Reading a minibinder interface on urease subunit gamma

The surface covered by our binder is a mostly helical face of urease subunit gamma from Planosporangium flavigriseum. Nonpolar side chains run along it, interrupted by glutamines and glutamates, with arginines toward one end. The binder, 72 residues long, lays its first and third helices against this face. Every structure and binding outcome here comes from computation, not from measurement.

Target sequence: MGLKAIPVRWKLIRTDAATKLPPWTRPVSAVNSGSSGHRVGLPESNPEGLAMYLTPRELEKLQILSMAQIAYARKARGLKLNYPEAVSIIAAAALEGAREGKTLEEAMADARTVLTKADVMEGVPELARFVQVEAVFTDGTRLVTVHGPIQ

Starting binder: SESLRRLARRILQLLKLMLQIYEEQGASPKKIERLRRAIARLEELYAAGDEEAFFDEVFEFVFSFLADDDDQ

At the outset, the binder's first helix follows the target from Ala51 to Ile70. Its third helix sets Phe59 and Phe63 around the target's Pro84, while its Glu52 and Asp56 pair with target arginines. Each mutant is made from the best binder so far, the working design, and compared with it.

We begin with Arg10→Asp and Ala67→Phe, a variant that probably binds much less strongly. Arg10, on the first helix, hydrogen bonds to the target's Gln69; the shorter, oppositely charged aspartate meets the target's Leu42 instead. Ala67, ending the third helix, grazes the target's Lys11 and Leu12, but phenylalanine finds no lasting partner. The binder also moves, and we cannot divide the blame between the mutations.

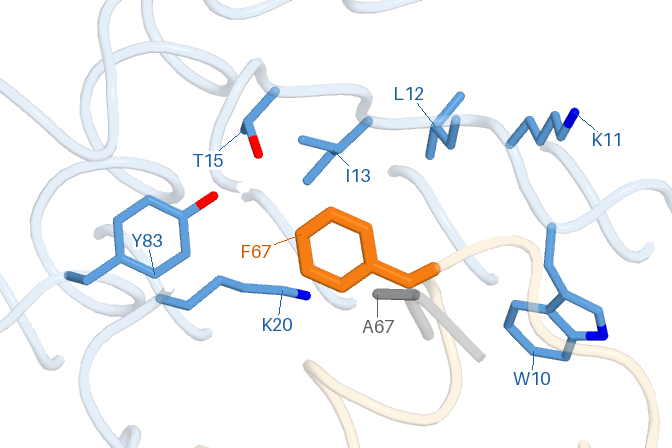
Ala67→Phe near the target's Trp10, Lys11 and Leu12, with the old side chain gray, the new one orange and target residues blue. Each close-up shows one of several predicted models, with close polar atoms joined by dashes; the discussion ignores those that don't recur across predictions.

What Ile11→Phe and Met18→Phe do, in the prediction, is sharply reduce binding. On the first helix, Ile11 lies against the target's Ser66 and Ile70 and makes a backbone hydrogen bond with its Gln63, while Met18 rests on the target's Leu59. The mutant cannot be placed reliably. Rigid rings may be too bulky for one or both sites.

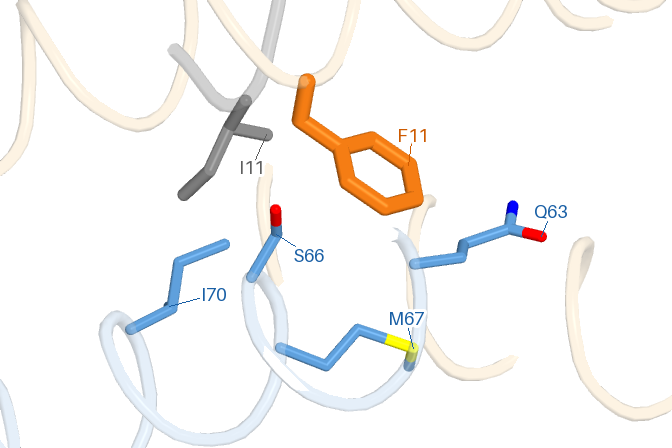
Ile11→Phe beside the target's Gln63, Ser66, Met67 and Ile70.

Adding Glu52→Asp and Phe59→Ile to the third helix should make binding weaker. Glu52 forms salt bridges with the target's Arg74 and Arg77; aspartate, one carbon shorter, keeps the Arg77 bridge but holds Arg74 only through a backbone hydrogen bond. Ile59 retains most of phenylalanine's neighbors, losing the target's Ala71. As the binder moves, its Leu7 also leaves the target's Ser66 and Ile70. Reduced acid reach is one possible cause.

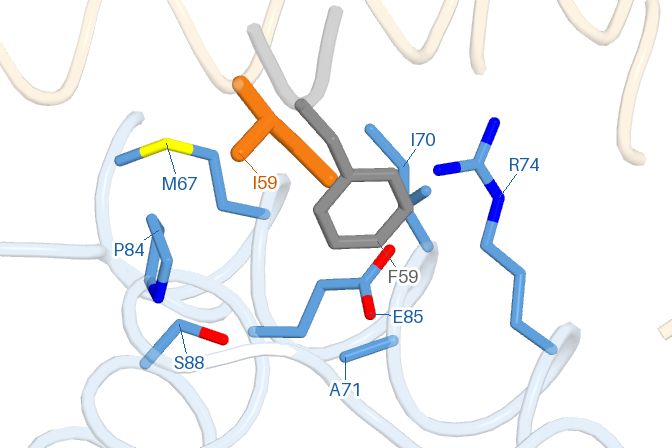
Phe59→Ile among the target's Met67, Ile70, Ala71, Pro84 and Glu85.

With Ile21→Gln and Asp56→Phe, predicted affinity is severely compromised, and no dependable complex emerges. Ile21 on the first helix had covered the target's Pro56, and Asp56 on the third had paired with the target's Arg74. One mutation puts an amide at a nonpolar contact and the other removes an arginine's counter-charge, so either could be costly.

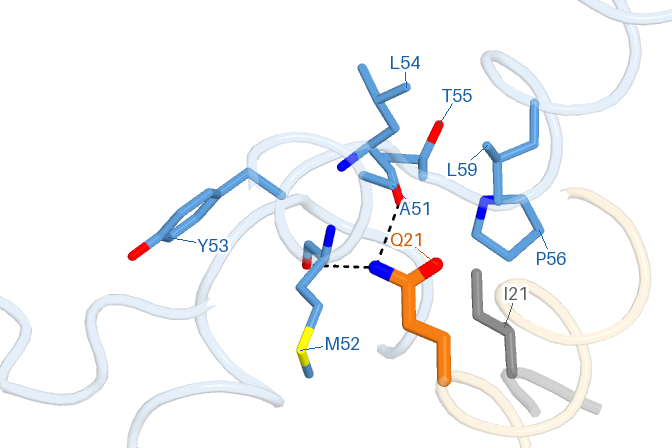
Ile21→Gln near the target's Ala51, Leu54, Pro56 and Leu59.

The mutant carrying Leu14→Ala and Phe63→Glu is expected to associate far less readily than the working design. Leu14 on the first helix had leaned on the target's Leu62 and Gln63, and Phe63 on its Tyr83, Pro84 and Val87. The new arrangement is uncertain, but alanine offers less surface, and burying a carboxylate in a nonpolar patch is generally expensive.

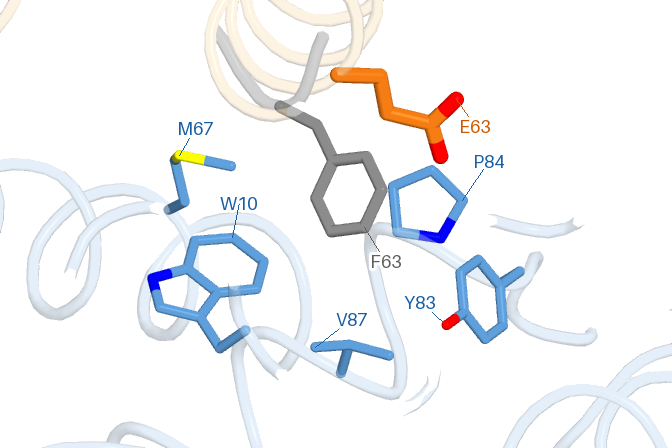
Phe63→Glu, overlaid on the working design's pose, by the target's Tyr83, Pro84 and Val87.

The computed verdict on Val62→Tyr and Phe63→Leu is reduced binding. On the third helix, Tyr62 keeps valine's contact with the target's Met67 and extends to its Trp10, while Leu63 falls short of the target's Val87. The binder's Ile11 loses its backbone hydrogen bond too. The added contact apparently does not make up for what is lost.

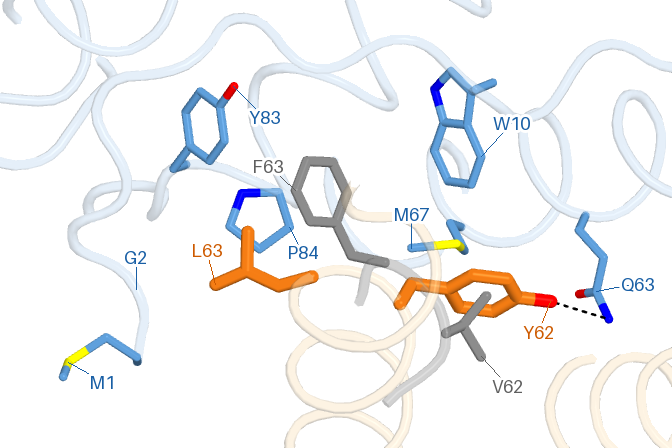
Val62→Tyr and Phe63→Leu with the target's Trp10, Met67, Tyr83 and Pro84.

The Phe59→Val and Val62→Asn variant probably binds much more strongly. Val59 keeps only the target's Ile70 and Glu85 from the ring's broad footprint. Asn62 stays against the target's Met67 and adds hydrogen bonds to both the side chain and backbone of its Gln63, something valine's side chain cannot do. The binder resettles, bringing its Val58 onto the target's Ile70 and its Ile21 onto the target's Leu59, while its Ile11 gives up the backbone bond. The smaller residue may make room for this polar pairing, though neither mutation is tested alone. Both enter the working design.

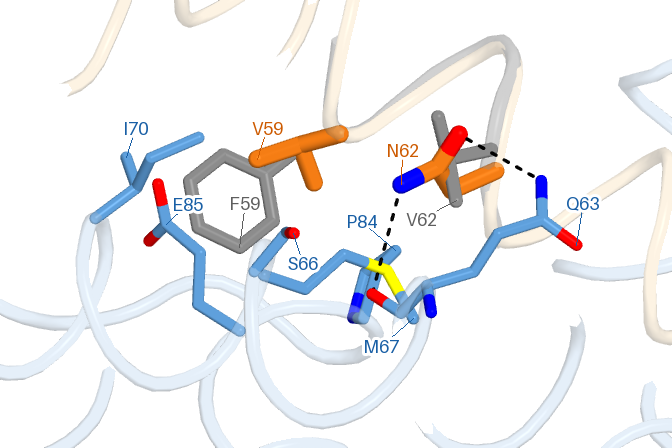
Phe59→Val and Val62→Asn near the target's Gln63, Met67 and Ile70, with the previous binder overlaid on the new pose.

The modelled effect of Phe55→Ile and Glu60→Arg, both on the third helix, is to reduce binding. Phe55 sits against the target's Ile70, which isoleucine only brushes. Position 60 has no stable partner with either charge. The binder slides, and its Ile11 also loses the target's Ile70, although its Leu4 arrives there. This suggests that the ring helps seat the helices.

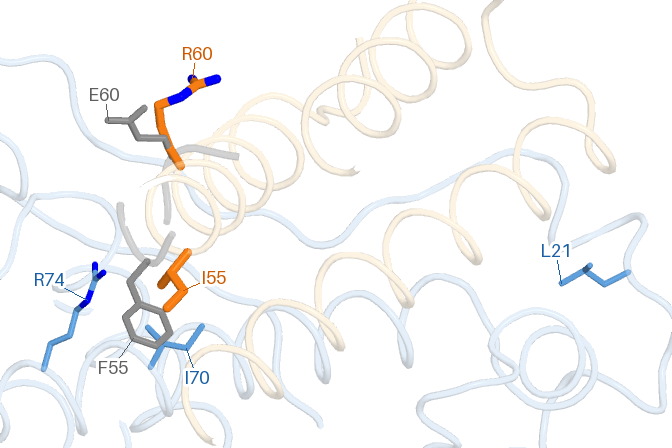
Phe55→Ile and Glu60→Arg, with the target's Leu21, Ile70 and Arg74.

Introducing Phe61→Pro and Phe63→Trp should make binding far weaker, and the mutant has no trustworthy placement. Phe61 had only skimmed the target's Gln63, while Phe63 covered its Tyr83, Pro84 and Val87. Proline lacks the backbone NH that a helix needs and may distort the third helix, so this pair tells us little about tryptophan itself.

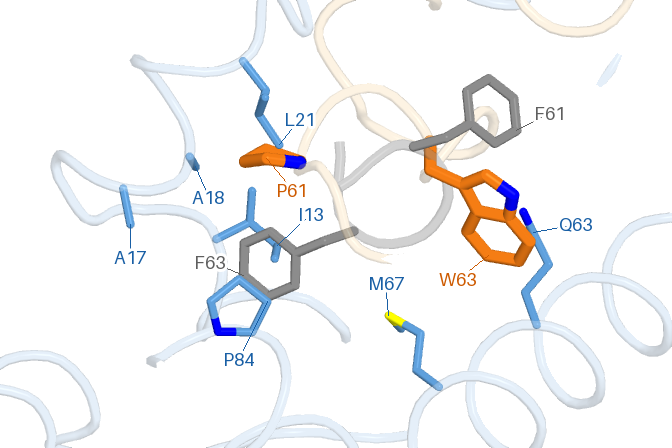
Phe61→Pro and Phe63→Trp, overlaid on the working design's pose, near the target's Gln63, Met67 and Pro84.

For Phe63→Met with Leu66→Phe, computed affinity is heavily compromised, again without a credible complex. Methionine removes the flat ring from the target's Pro84 patch. A helical turn away, phenylalanine adds bulk where Leu66 had fitted among the target's Trp10, Glu60 and Gln63. All these side chains are hydrophobic, so shape seems to matter as well.

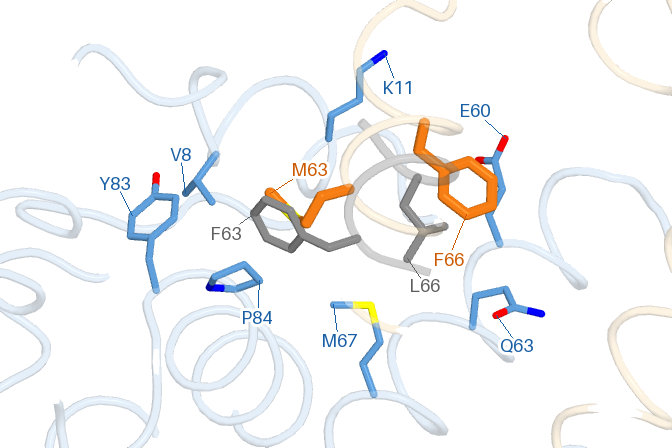
Phe63→Met and Leu66→Phe near the target's Glu60, Gln63, Tyr83 and Pro84.

With Met18→Asp and Arg34→Gln, the binder is predicted to associate much less readily. Met18 spans the target's Leu59 and Gln63, whereas aspartate reaches only Leu59. Position 34, on the second helix, stays out of the interface. The binder moves, and its Asn62 loses the bond to the backbone of the target's Gln63. A short side chain that holds its charge close to the helix may suit position 18 poorly.

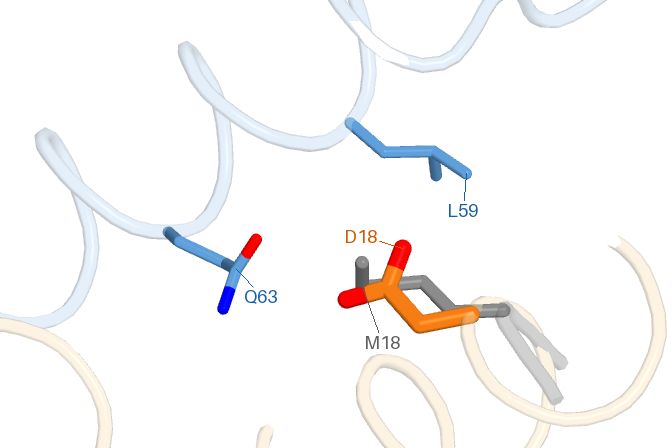
Met18→Asp beside the target's Leu59 and Gln63.

The predicted verdict on Ala27→Leu and Phe61→Ala is reduced binding. Leu27, in a loop, gains a contact with the target's Pro56, while Ala61 gives up a glancing touch on its Gln63. The repositioned binder engages the target's Glu60 through its own Tyr22 and Lys31, yet Asn62 again loses its bond to the target backbone. That bond may be worth more than these additions.

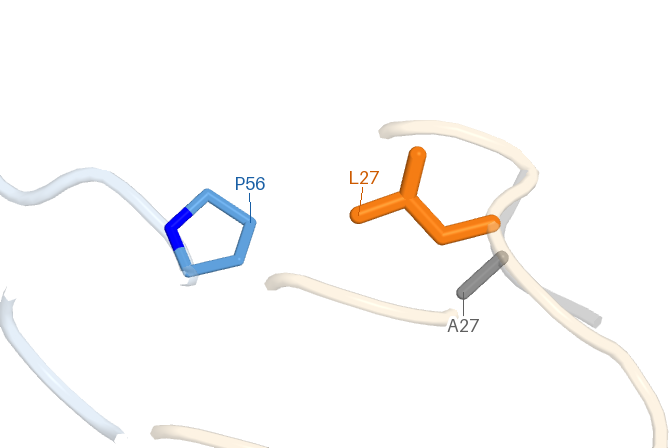
Ala27→Leu by the target's Pro56, with the previous binder overlaid on the new pose.

The Glu24→Ile and Lys31→Glu variant probably binds about as strongly as the working design. At the end of the first helix, Glu24 grazes the target's Ala51, and isoleucine settles against its Pro47 instead. On the second helix, Lys31 has no regular partner and glutamate just skims the target's Leu3. These peripheral changes seem to count for little, and neither is kept.

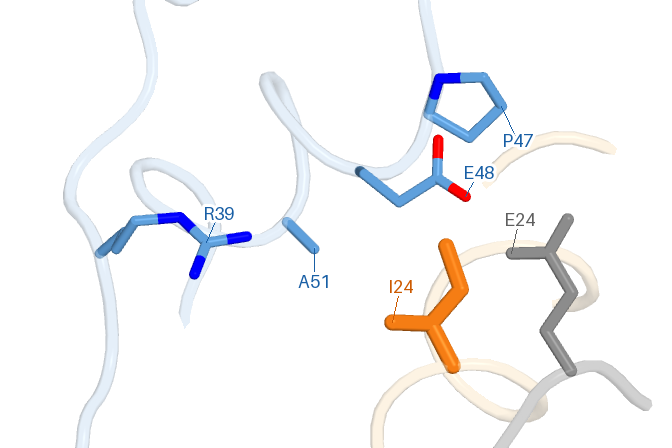
Glu24→Ile near the target's Pro47, Glu48 and Ala51.

What Asp68→Gly and Asp70→Val do, by the prediction, is leave binding essentially as it was. Both lie in the binder's tail, where only Asp68 brushes the target, at Pro23 and Trp24. Neither replacement holds a contact, although a shift brings the binder's Gln25 to the target's Pro56. These tail charges appear dispensable, and the working design stands.

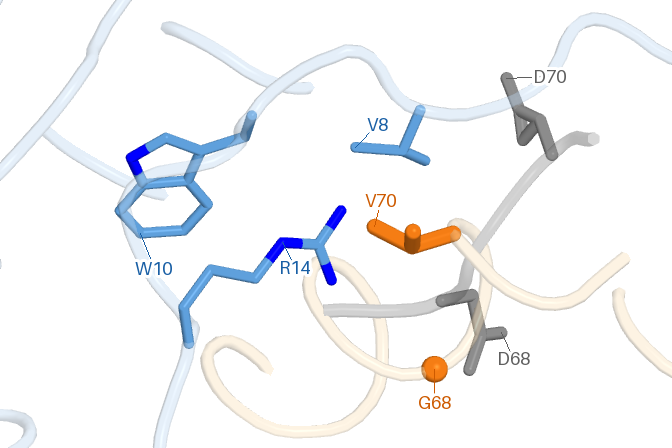
Asp68→Gly and Asp70→Val with the target's Val8, Trp10 and Arg14, the previous binder overlaid on the new pose.

Adding Met18→Gln and Phe63→Trp should make binding tighter. Glutamine, similar in length to methionine, keeps the target's Leu59 and Gln63 as neighbors and adds a hydrogen bond to Gln63. Trp63 retains the target's Tyr83, Pro84 and Val87, and its larger ring system reaches the target's Val8 and Trp10 too. The binder adjusts, its Leu14 leaving the target's Leu62. Both mutations are carried forward, and tryptophan's presence here points to proline as the likelier problem in the earlier pairing.

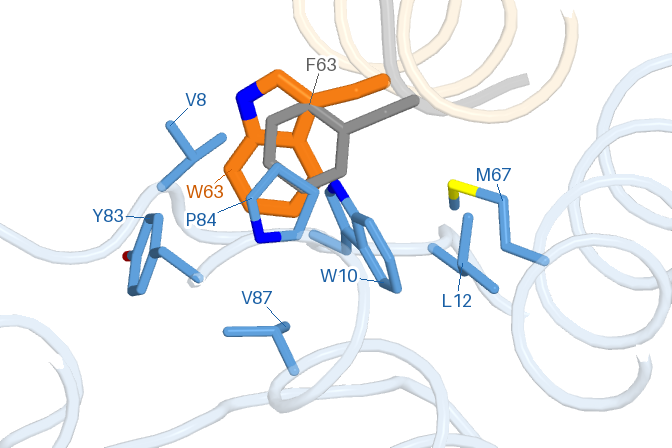
Phe63→Trp among the target's Val8, Trp10, Tyr83, Pro84 and Val87.

For Leu7→Ile with Ile21→Lys, expected affinity is badly compromised, and the complex cannot be modelled with confidence. On the first helix, Leu7 had rested on the target's Gln69 and Ile70, and Ile21 among its Ala51, Leu54 and Leu59. Lysine brings charge into that nonpolar cluster, echoing the earlier glutamine, although isoleucine's branching at position 7 could also contribute.

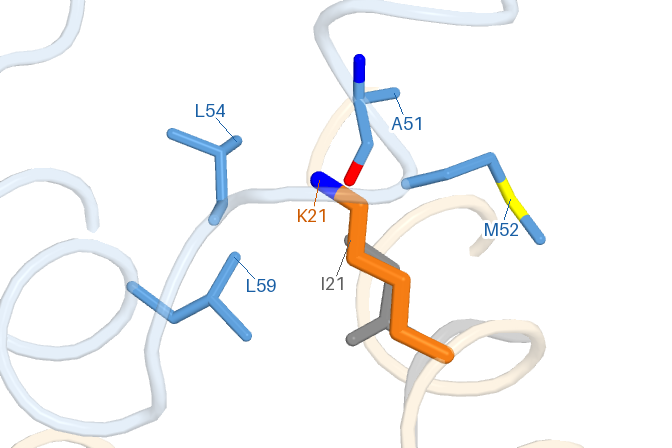
Ile21→Lys, overlaid on the working design's pose, by the target's Ala51, Leu54 and Leu59.

The mutant with Gln18→Glu and Ala67→Asn is predicted to associate about as readily as the working design. Glu18 still lies against the target's Leu59 and Gln63 but loses the hydrogen bond. Asn67 lightly touches the target's Arg9 and Trp10, where alanine had no stable contact. Position 18 thus seems to tolerate an acid of sufficient length, and the dispensable hydrogen bond hints that Trp63 supplied much of the earlier gain. Neither mutation is kept.

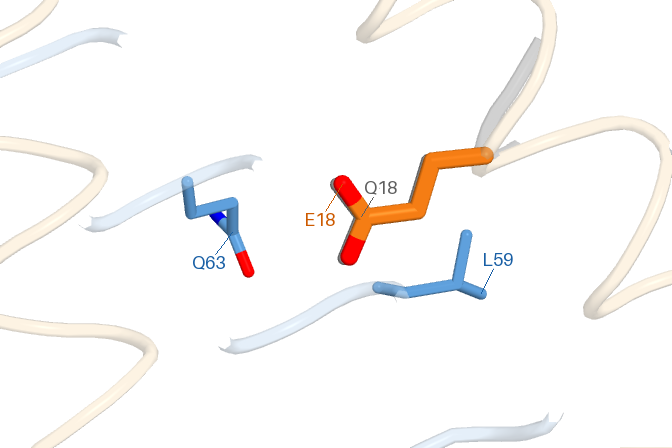
Gln18→Glu beside the target's Leu59 and Gln63.

The best design overall carries Met18→Gln, Phe59→Val, Val62→Asn and Phe63→Trp. Its interface is modelled with confidence, and it is predicted to bind far more strongly than the starting binder.

Final binder: SESLRRLARRILQLLKLQLQIYEEQGASPKKIERLRRAIARLEELYAAGDEEAFFDEVVEFNWSFLADDDDQ

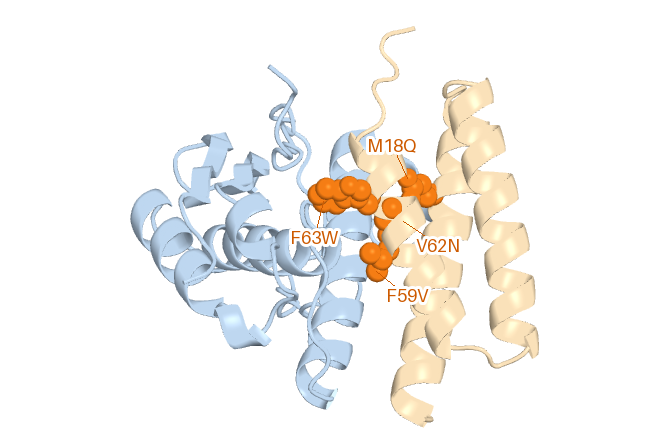
The final complex, with the target pale blue, the binder pale orange and side chains that differ from the start shown as orange spheres.

What, then, does this target want? Since mutations come in pairs, the lessons are inferences. The predictions favor a large aromatic, tryptophan, at binder position 63, covering the target's Val8, Trp10, Tyr83, Pro84 and Val87, with the binder's Leu66 alongside. They favor asparagine at 62, bonded to the target's Gln63, together with a small valine at 59. The target's Ile70 calls for nonpolar cover from the binder's Leu7, Ile11, Phe55 and Val58, and the cluster around the target's Leu59 for an aliphatic residue at 21. Position 18 takes a long, flexible side chain such as glutamine, while the binder's Glu52 and Asp56 answer the target's Arg74 and Arg77.

The predictions argue against polar or charged residues at 21, nonaromatic ones at 63, aspartate at 18, new rings at 11, 18 or 66, proline within the third helix, and shortening or removing the acids at 52 and 56. Extra contacts at the rim bring no computed benefit here, particularly when the central hydrogen bonds are disturbed.